Mutation rounds on an antibody Fv against a bacterial CULT domain-containing protein

Target, a bacterial CULT domain-containing protein: MSSTITTTRTARVDRTPLLLREPRSSGGAGLPDTAPGDETEVKDAAPLVCRRCRTVITGRDQAIVVNDAHLHAFFNPAGVVYEIRCFRQAPGCFIHGRPTTEFTWFNGYSWQFCLCSTCMTHLGWFFSAADFSFYGLIGNRLDAG

Starting antibody, heavy and light variable domains: VH: DVQLQESGPSLVKPSQTLSLTCSVTGDSITNQAWSWIRKFPGNRLEYMGYVTINGRAFYNPSLKSRISITRDTSKNQYYLDLNSVTTEDTATYYCANFSQEYWGQGTLVTVSA VL: DIVLTQSPATLSVTPGNSVSLSCRASQSLILFLHWYQQKSHESPRLLIKYLFQRVSGIPSRFRGRGRGTRFRLSINSVETEDFGMYFCQQTYNFPFTFGGGTKLEIK

Everything here, structures and outcomes alike, was computed; no assay was run, and whether any of these designs really binds is unknown. CULT domains are relatives of the drug-binding domain of human cereblon. Residues are numbered sequentially along each chain shown, so antibody positions may differ from the usual schemes.

The modelled site on the target was made mostly of loop residues, with a few from strands and helices. The heavy chain covered the stretch S117 to M120, plus F94. In the starting design, heavy A33, T52 and F98 all sat against target T118, heavy Y50 hydrogen-bonded to the backbone of S117, and the backbone of heavy I53 paired with that of T118. Heavy R56 and F58 lay on F94. The light chain covered a different patch: light I30 met Q62, Q89 and P91, light L31 met A45 and P47, light F32 met V56 and P91, light Y50 met V56, and light F52 met E41 and V42. Light Y92 touched P91 and hydrogen-bonded to Q89. Much of this surface is hydrophobic, with polar residues such as Q62, Q89 and D61 among the greasy ones.

Each round below changed one or two residues of the current best design, called the parent.

Round 1. Heavy R56W was a far better predicted binder than the starting design, and it became the parent. Position 56 is in CDR-H2, where the arginine had rested on target F94. The tryptophan kept that contact and added H96 and M120, while the modelled pose shifted. A likely reason is that a large, uncharged aromatic suits a neighborhood of phenylalanine, histidine and methionine better than a charged chain does.

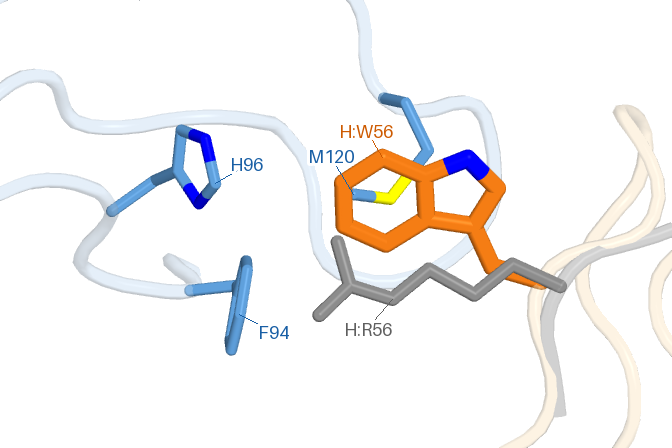
Heavy R56W beside target F94, H96 and M120, with the old side chain in gray, the new one in orange and the target's residues in blue. Here and below, any dashes link polar atoms that lie close in one sampled model; the description keeps to bonds found in a majority of the models.

Round 2. Light I30P+F32Y was a far poorer predicted binder than the parent, which stayed in place. Both positions are in CDR-L1. In the parent, I30 packed against target Q62, Q89 and P91, and F32 against V56 and P91. The variant could not be placed with confidence, so there are no new contacts to compare. Proline restricts the backbone and tyrosine adds a polar hydroxyl, and either could have done harm, but the two were changed together and the round cannot separate them.

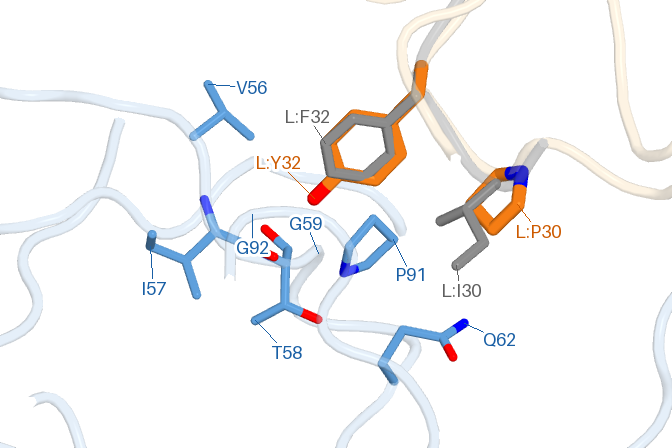
Light I30P+F32Y laid onto the earlier design's pose, near target V56, I57, T58, Q62 and P91.

Round 3. Light F52Y was about as good a predicted binder as the parent, so the parent was kept. This CDR-L2 residue packed on target V42 before the change and still did so afterwards, despite a shift in the pose. The two side chains differ only by a hydroxyl group, and that group brought no new contact. The likeliest reading is that the aromatic ring, which both share, is what matters to V42.

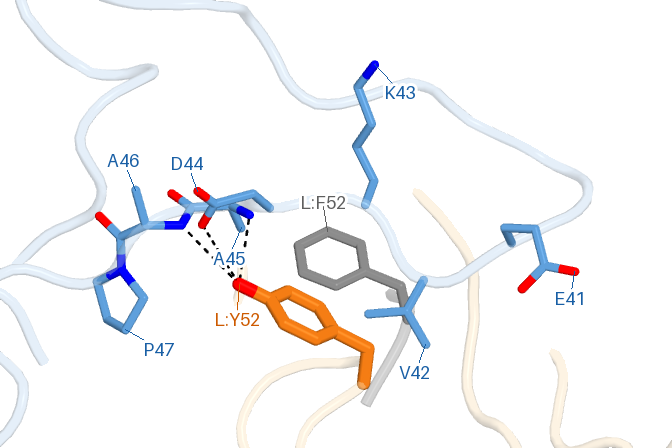
Light F52Y in CDR-L2, with target E41, V42 and P47 among the residues drawn.

Round 4. Heavy W56R+F58V was a far poorer predicted binder than the parent, and it was not carried forward. The first mutation put back the original arginine in CDR-H2; the second trimmed a neighboring aromatic. In the parent, W56 lay against target F94, H96 and M120, and F58 also lay on F94. The model gave no trustworthy placement for the variant. Two aromatic side chains were lost from around F94 at once, which probably weakened that patch. Round 1 had already favored tryptophan over arginine at 56, but how much F58V added is unclear.

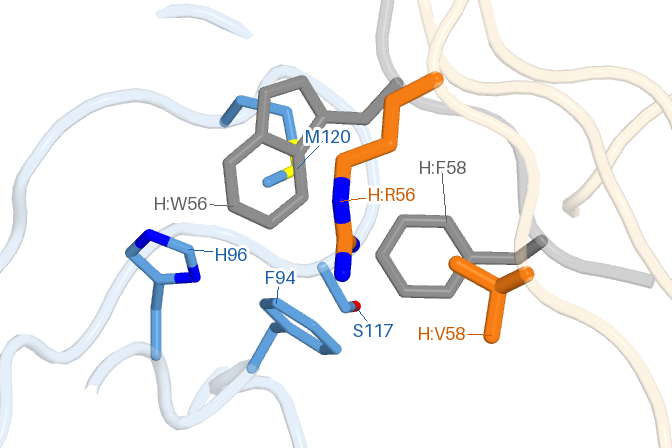
Heavy W56R+F58V in CDR-H2, around target F94, H96 and M120.

Round 5. Light F32M, tested alone, was a far poorer predicted binder than the parent, which was retained. F32 in CDR-L1 had filled the space beside target V56 and P91. Methionine is also hydrophobic and reasonably long, yet the model lost confidence in where the antibody sat. Greasiness alone therefore seems not to be enough here; the flat aromatic ring may be what the site needs.

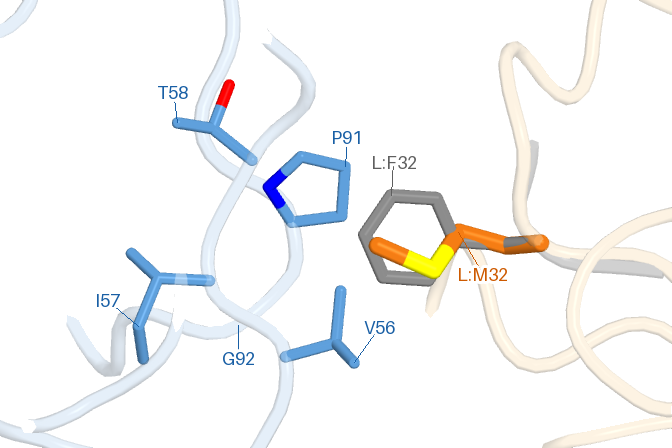
Light F32M laid onto the earlier design's pose, near target V56 and P91.

Round 6. Light F32D was a far poorer predicted binder than the parent, so the phenylalanine stayed. This was the same CDR-L1 position, again changed by itself, and again no dependable pose came out. Aspartate is small and negatively charged, and burying that charge against target V56 and P91, with no positive partner seen there, would be expected to cost binding.

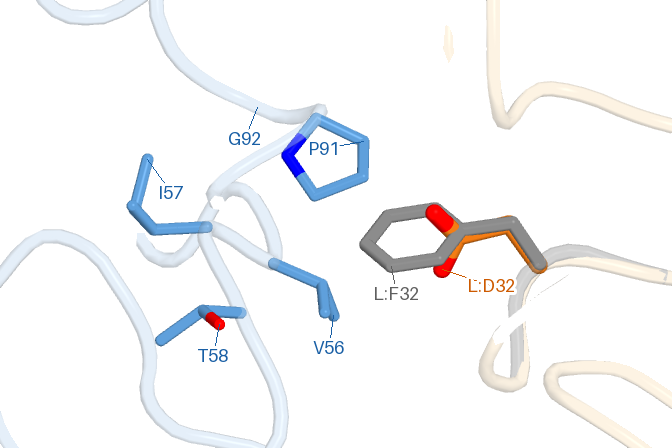
Light F32D laid onto the earlier design's pose, near target V56 and P91.

Round 7. Heavy I53M+F98Y was a better predicted binder than the parent, and the pair was carried forward. Position 53 is in CDR-H2 and position 98 in CDR-H3. The backbone of residue 53 kept its hydrogen bond with the backbone of target T118, and its side chain still packed on T118 and C119. Residue 98 still packed on T118. The pose shifted, but the listed contacts were the same before and after, so they do not explain the gain. Nor can it be assigned to one mutation. What can be said is that both replacements kept a sizeable side chain of similar character in place.

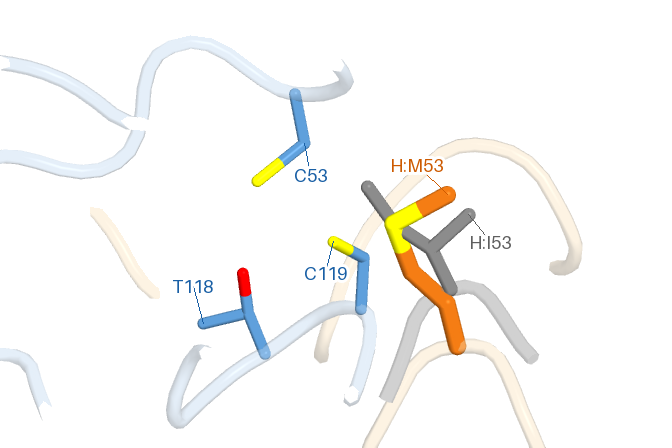
Heavy I53M in CDR-H2, against target C53, T118 and C119.

Round 8. Light Y50S+Y92L was a poorer predicted binder than the parent and was dropped. Y50, in CDR-L2, had packed on target V56; the much smaller serine made only slight contact with it. Y92, in CDR-L3, had hydrogen-bonded to Q89 while packing on Q89 and P91. Leucine kept P91 but lost Q89 altogether, having no polar group to offer it. Both changes gave up contact, and either or both may account for the drop.

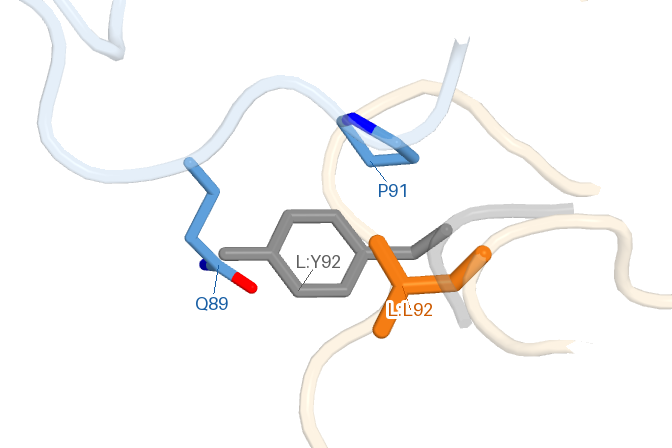
Light Y92L in CDR-L3, beside target Q89 and P91.

Round 9. Light L31W was a better predicted binder than the parent and replaced it. In CDR-L1, the leucine had only grazed target A45, P47, V56, T58 and G59. The tryptophan packed firmly on all five, reached V42 and D61 as well, and formed a hydrogen bond to D61. The pose shifted, heavy F58 gained contact with M120, and light I30 lost its contact with Q89. The larger aromatic surface, together with a polar group able to bond to D61, probably accounts for the gain.

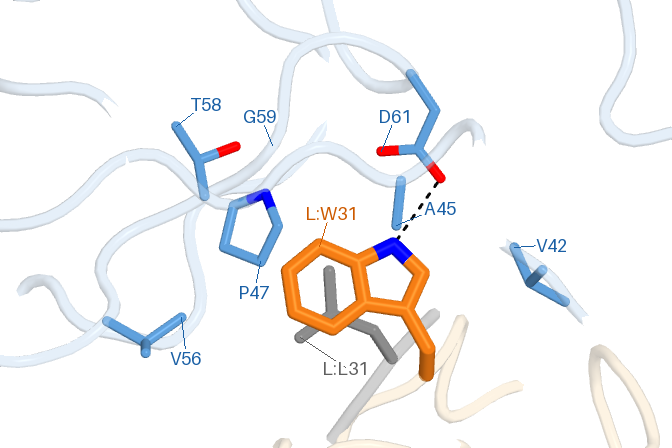
Light L31W in CDR-L1, with the old binder laid onto the new pose, among target V42, A45, P47, V56 and D61.

Round 10. Heavy T52A was about level with the parent as a predicted binder, so the parent stood. This CDR-H2 residue packed on target T118 and M120, and the smaller alanine touched the same two. Heavy W56 picked up H96 in the variant. The threonine's hydroxyl had made no hydrogen bond to the target, which fits with its removal costing little.

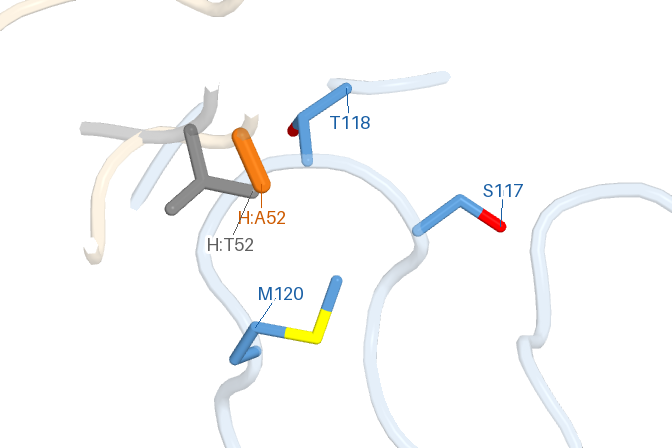
Heavy T52A in CDR-H2, near target S117, T118 and M120.

Round 11. Heavy M53L+light W31L was a poorer predicted binder than the parent, and neither mutation was kept. Heavy L53 retained the backbone hydrogen bond with target T118 and the packing on T118 and C119, but lost C53. The larger change was at light 31, where leucine held on to only A45 and P47 and the hydrogen bond to D61 disappeared. Light I30 regained Q89 and light F32 gained T58, while heavy T52 and F58 lost M120 and light L51 lost V42. Round 9 had favored tryptophan over leucine at light 31 in isolation, so that reversal probably contributed; the share due to M53L is unknown.

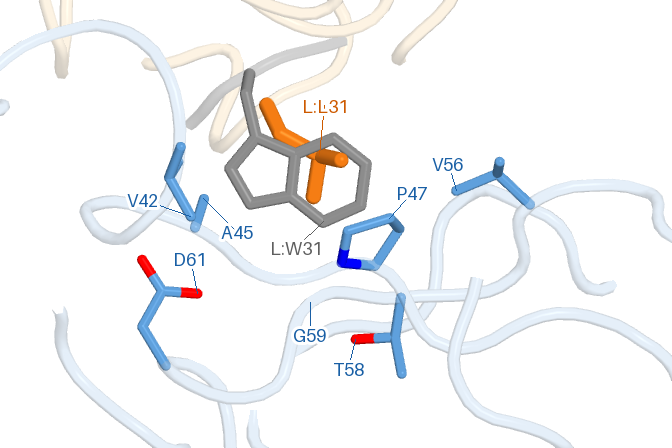
Light W31L in CDR-L1, among target V42, A45, P47, V56 and D61.

Round 12. Light Y50W was a poorer predicted binder than the parent, so tyrosine remained. Changed alone this time, the CDR-L2 residue packed on target V56 both before and after. The contacts therefore do not show why tryptophan did worse. The result does warn that a larger aromatic is not automatically an improvement.

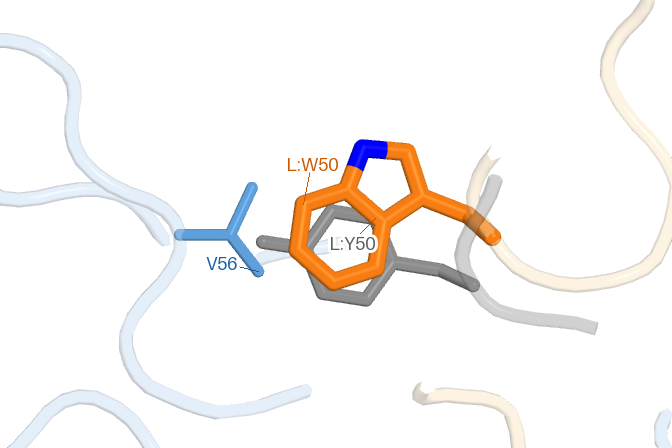
Light Y50W in CDR-L2, against target V56.

Round 13. Heavy Y98W+light I30T was a far poorer predicted binder than the parent and went no further. Heavy Y98 had packed on target T118 from CDR-H3, and light I30 on Q62 and P91 from CDR-L1. The variant had no reliable pose. Threonine is smaller and more polar than isoleucine, so it would be expected to pack less well on P91, while the tryptophan may have been too bulky. The two effects cannot be told apart here.

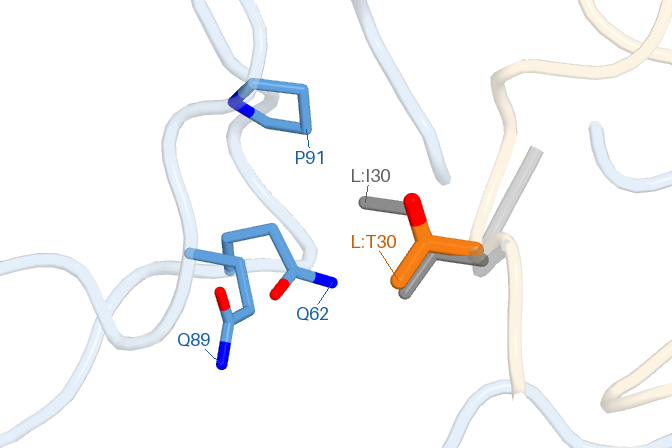
Light I30T laid onto the earlier design's pose, near target Q62, Q89 and P91.

Round 14. Heavy A57F+light I30L was a poorer predicted binder than the parent, which held its place. Heavy A57, in CDR-H2, had only brushed target T8, and the phenylalanine found no lasting contact at all. Light L30 kept Q62 and P91 and even added Q89, though light L51 lost V42 as the pose shifted. An exposed, greasy phenylalanine with nothing to pack on is a plausible burden, but the leucine was not tested separately.

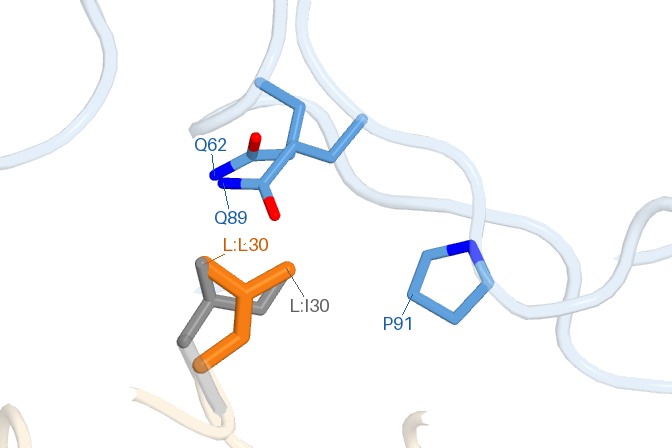
Light I30L in CDR-L1, beside target Q62, Q89 and P91.

Round 15. Heavy Y59L+Y98W was a far poorer predicted binder than the parent, and was set aside. Y59, in CDR-H2, had no steady contact with the target, whereas Y98 in CDR-H3 packed on T118. Once more the model could not settle the complex. Tryptophan at heavy 98 was common to this round and round 13, which makes its bulk a suspect, though it had a different companion each time and was never tried alone.

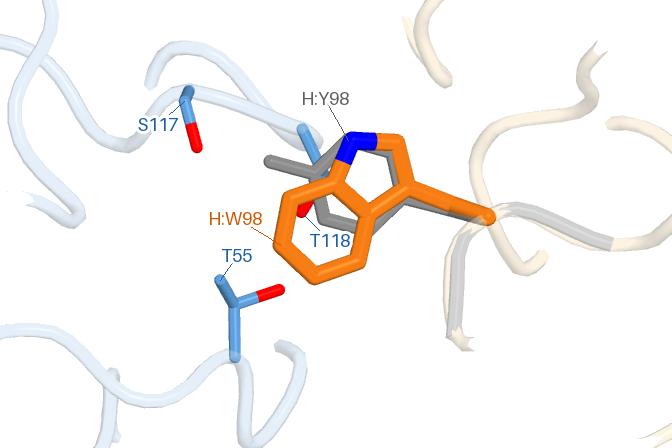
Heavy Y98W laid onto the earlier design's pose, near target T55, S117 and T118.

The best design was therefore the one from round 9, carrying heavy I53M, R56W and F98Y and light L31W. It was a far better predicted binder than the starting antibody, and its modelled interface was confident.

Best design, heavy and light variable domains: VH: DVQLQESGPSLVKPSQTLSLTCSVTGDSITNQAWSWIRKFPGNRLEYMGYVTMNGWAFYNPSLKSRISITRDTSKNQYYLDLNSVTTEDTATYYCANYSQEYWGQGTLVTVSA VL: DIVLTQSPATLSVTPGNSVSLSCRASQSLIWFLHWYQQKSHESPRLLIKYLFQRVSGIPSRFRGRGRGTRFRLSINSVETEDFGMYFCQQTYNFPFTFGGGTKLEIK

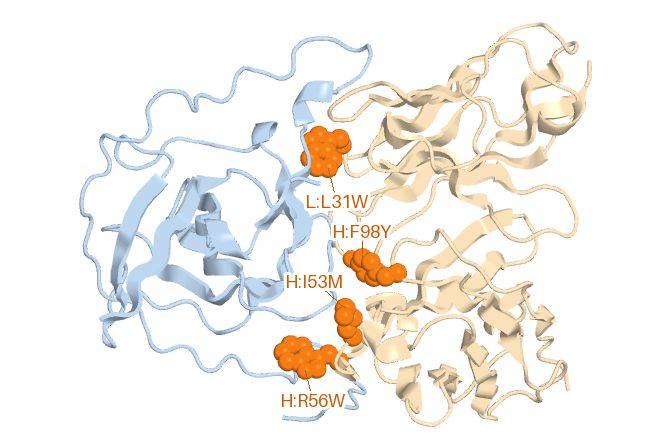
The whole complex of the best design, with the target in pale blue, the binder in pale orange and the side chains that differ from the start as orange spheres.

What this target wants from a binder

The predictions favored aromatic side chains at a few well-placed positions. On the heavy chain, position 56 wanted tryptophan rather than arginine, against target F94 and M120, with F58 beside it. Position 53 lined up with T118 through its backbone, and methionine there, together with tyrosine at 98, did better than the original pair. Position 52 tolerated alanine.

On the light chain, phenylalanine at 32 was the most sensitive choice tested: methionine and aspartate each failed badly alone, and tyrosine did so alongside a proline. Position 31 wanted tryptophan, which spread over V42, A45, P47 and V56 and bonded to D61. Position 50 was best left as tyrosine. Position 52 accepted phenylalanine or tyrosine against V42. Tyrosine at 92 was worth keeping for its hydrogen bond to Q89, and isoleucine at 30 for its packing on Q62 and P91, although replacements at both were only tried in pairs.

The predictions advise against placing charge beside V56 and P91, and against thinning out the aromatics around F94. They also suggest caution about adding bulk where it gains no contact, as at light 50 and perhaps at heavy 57 and 98.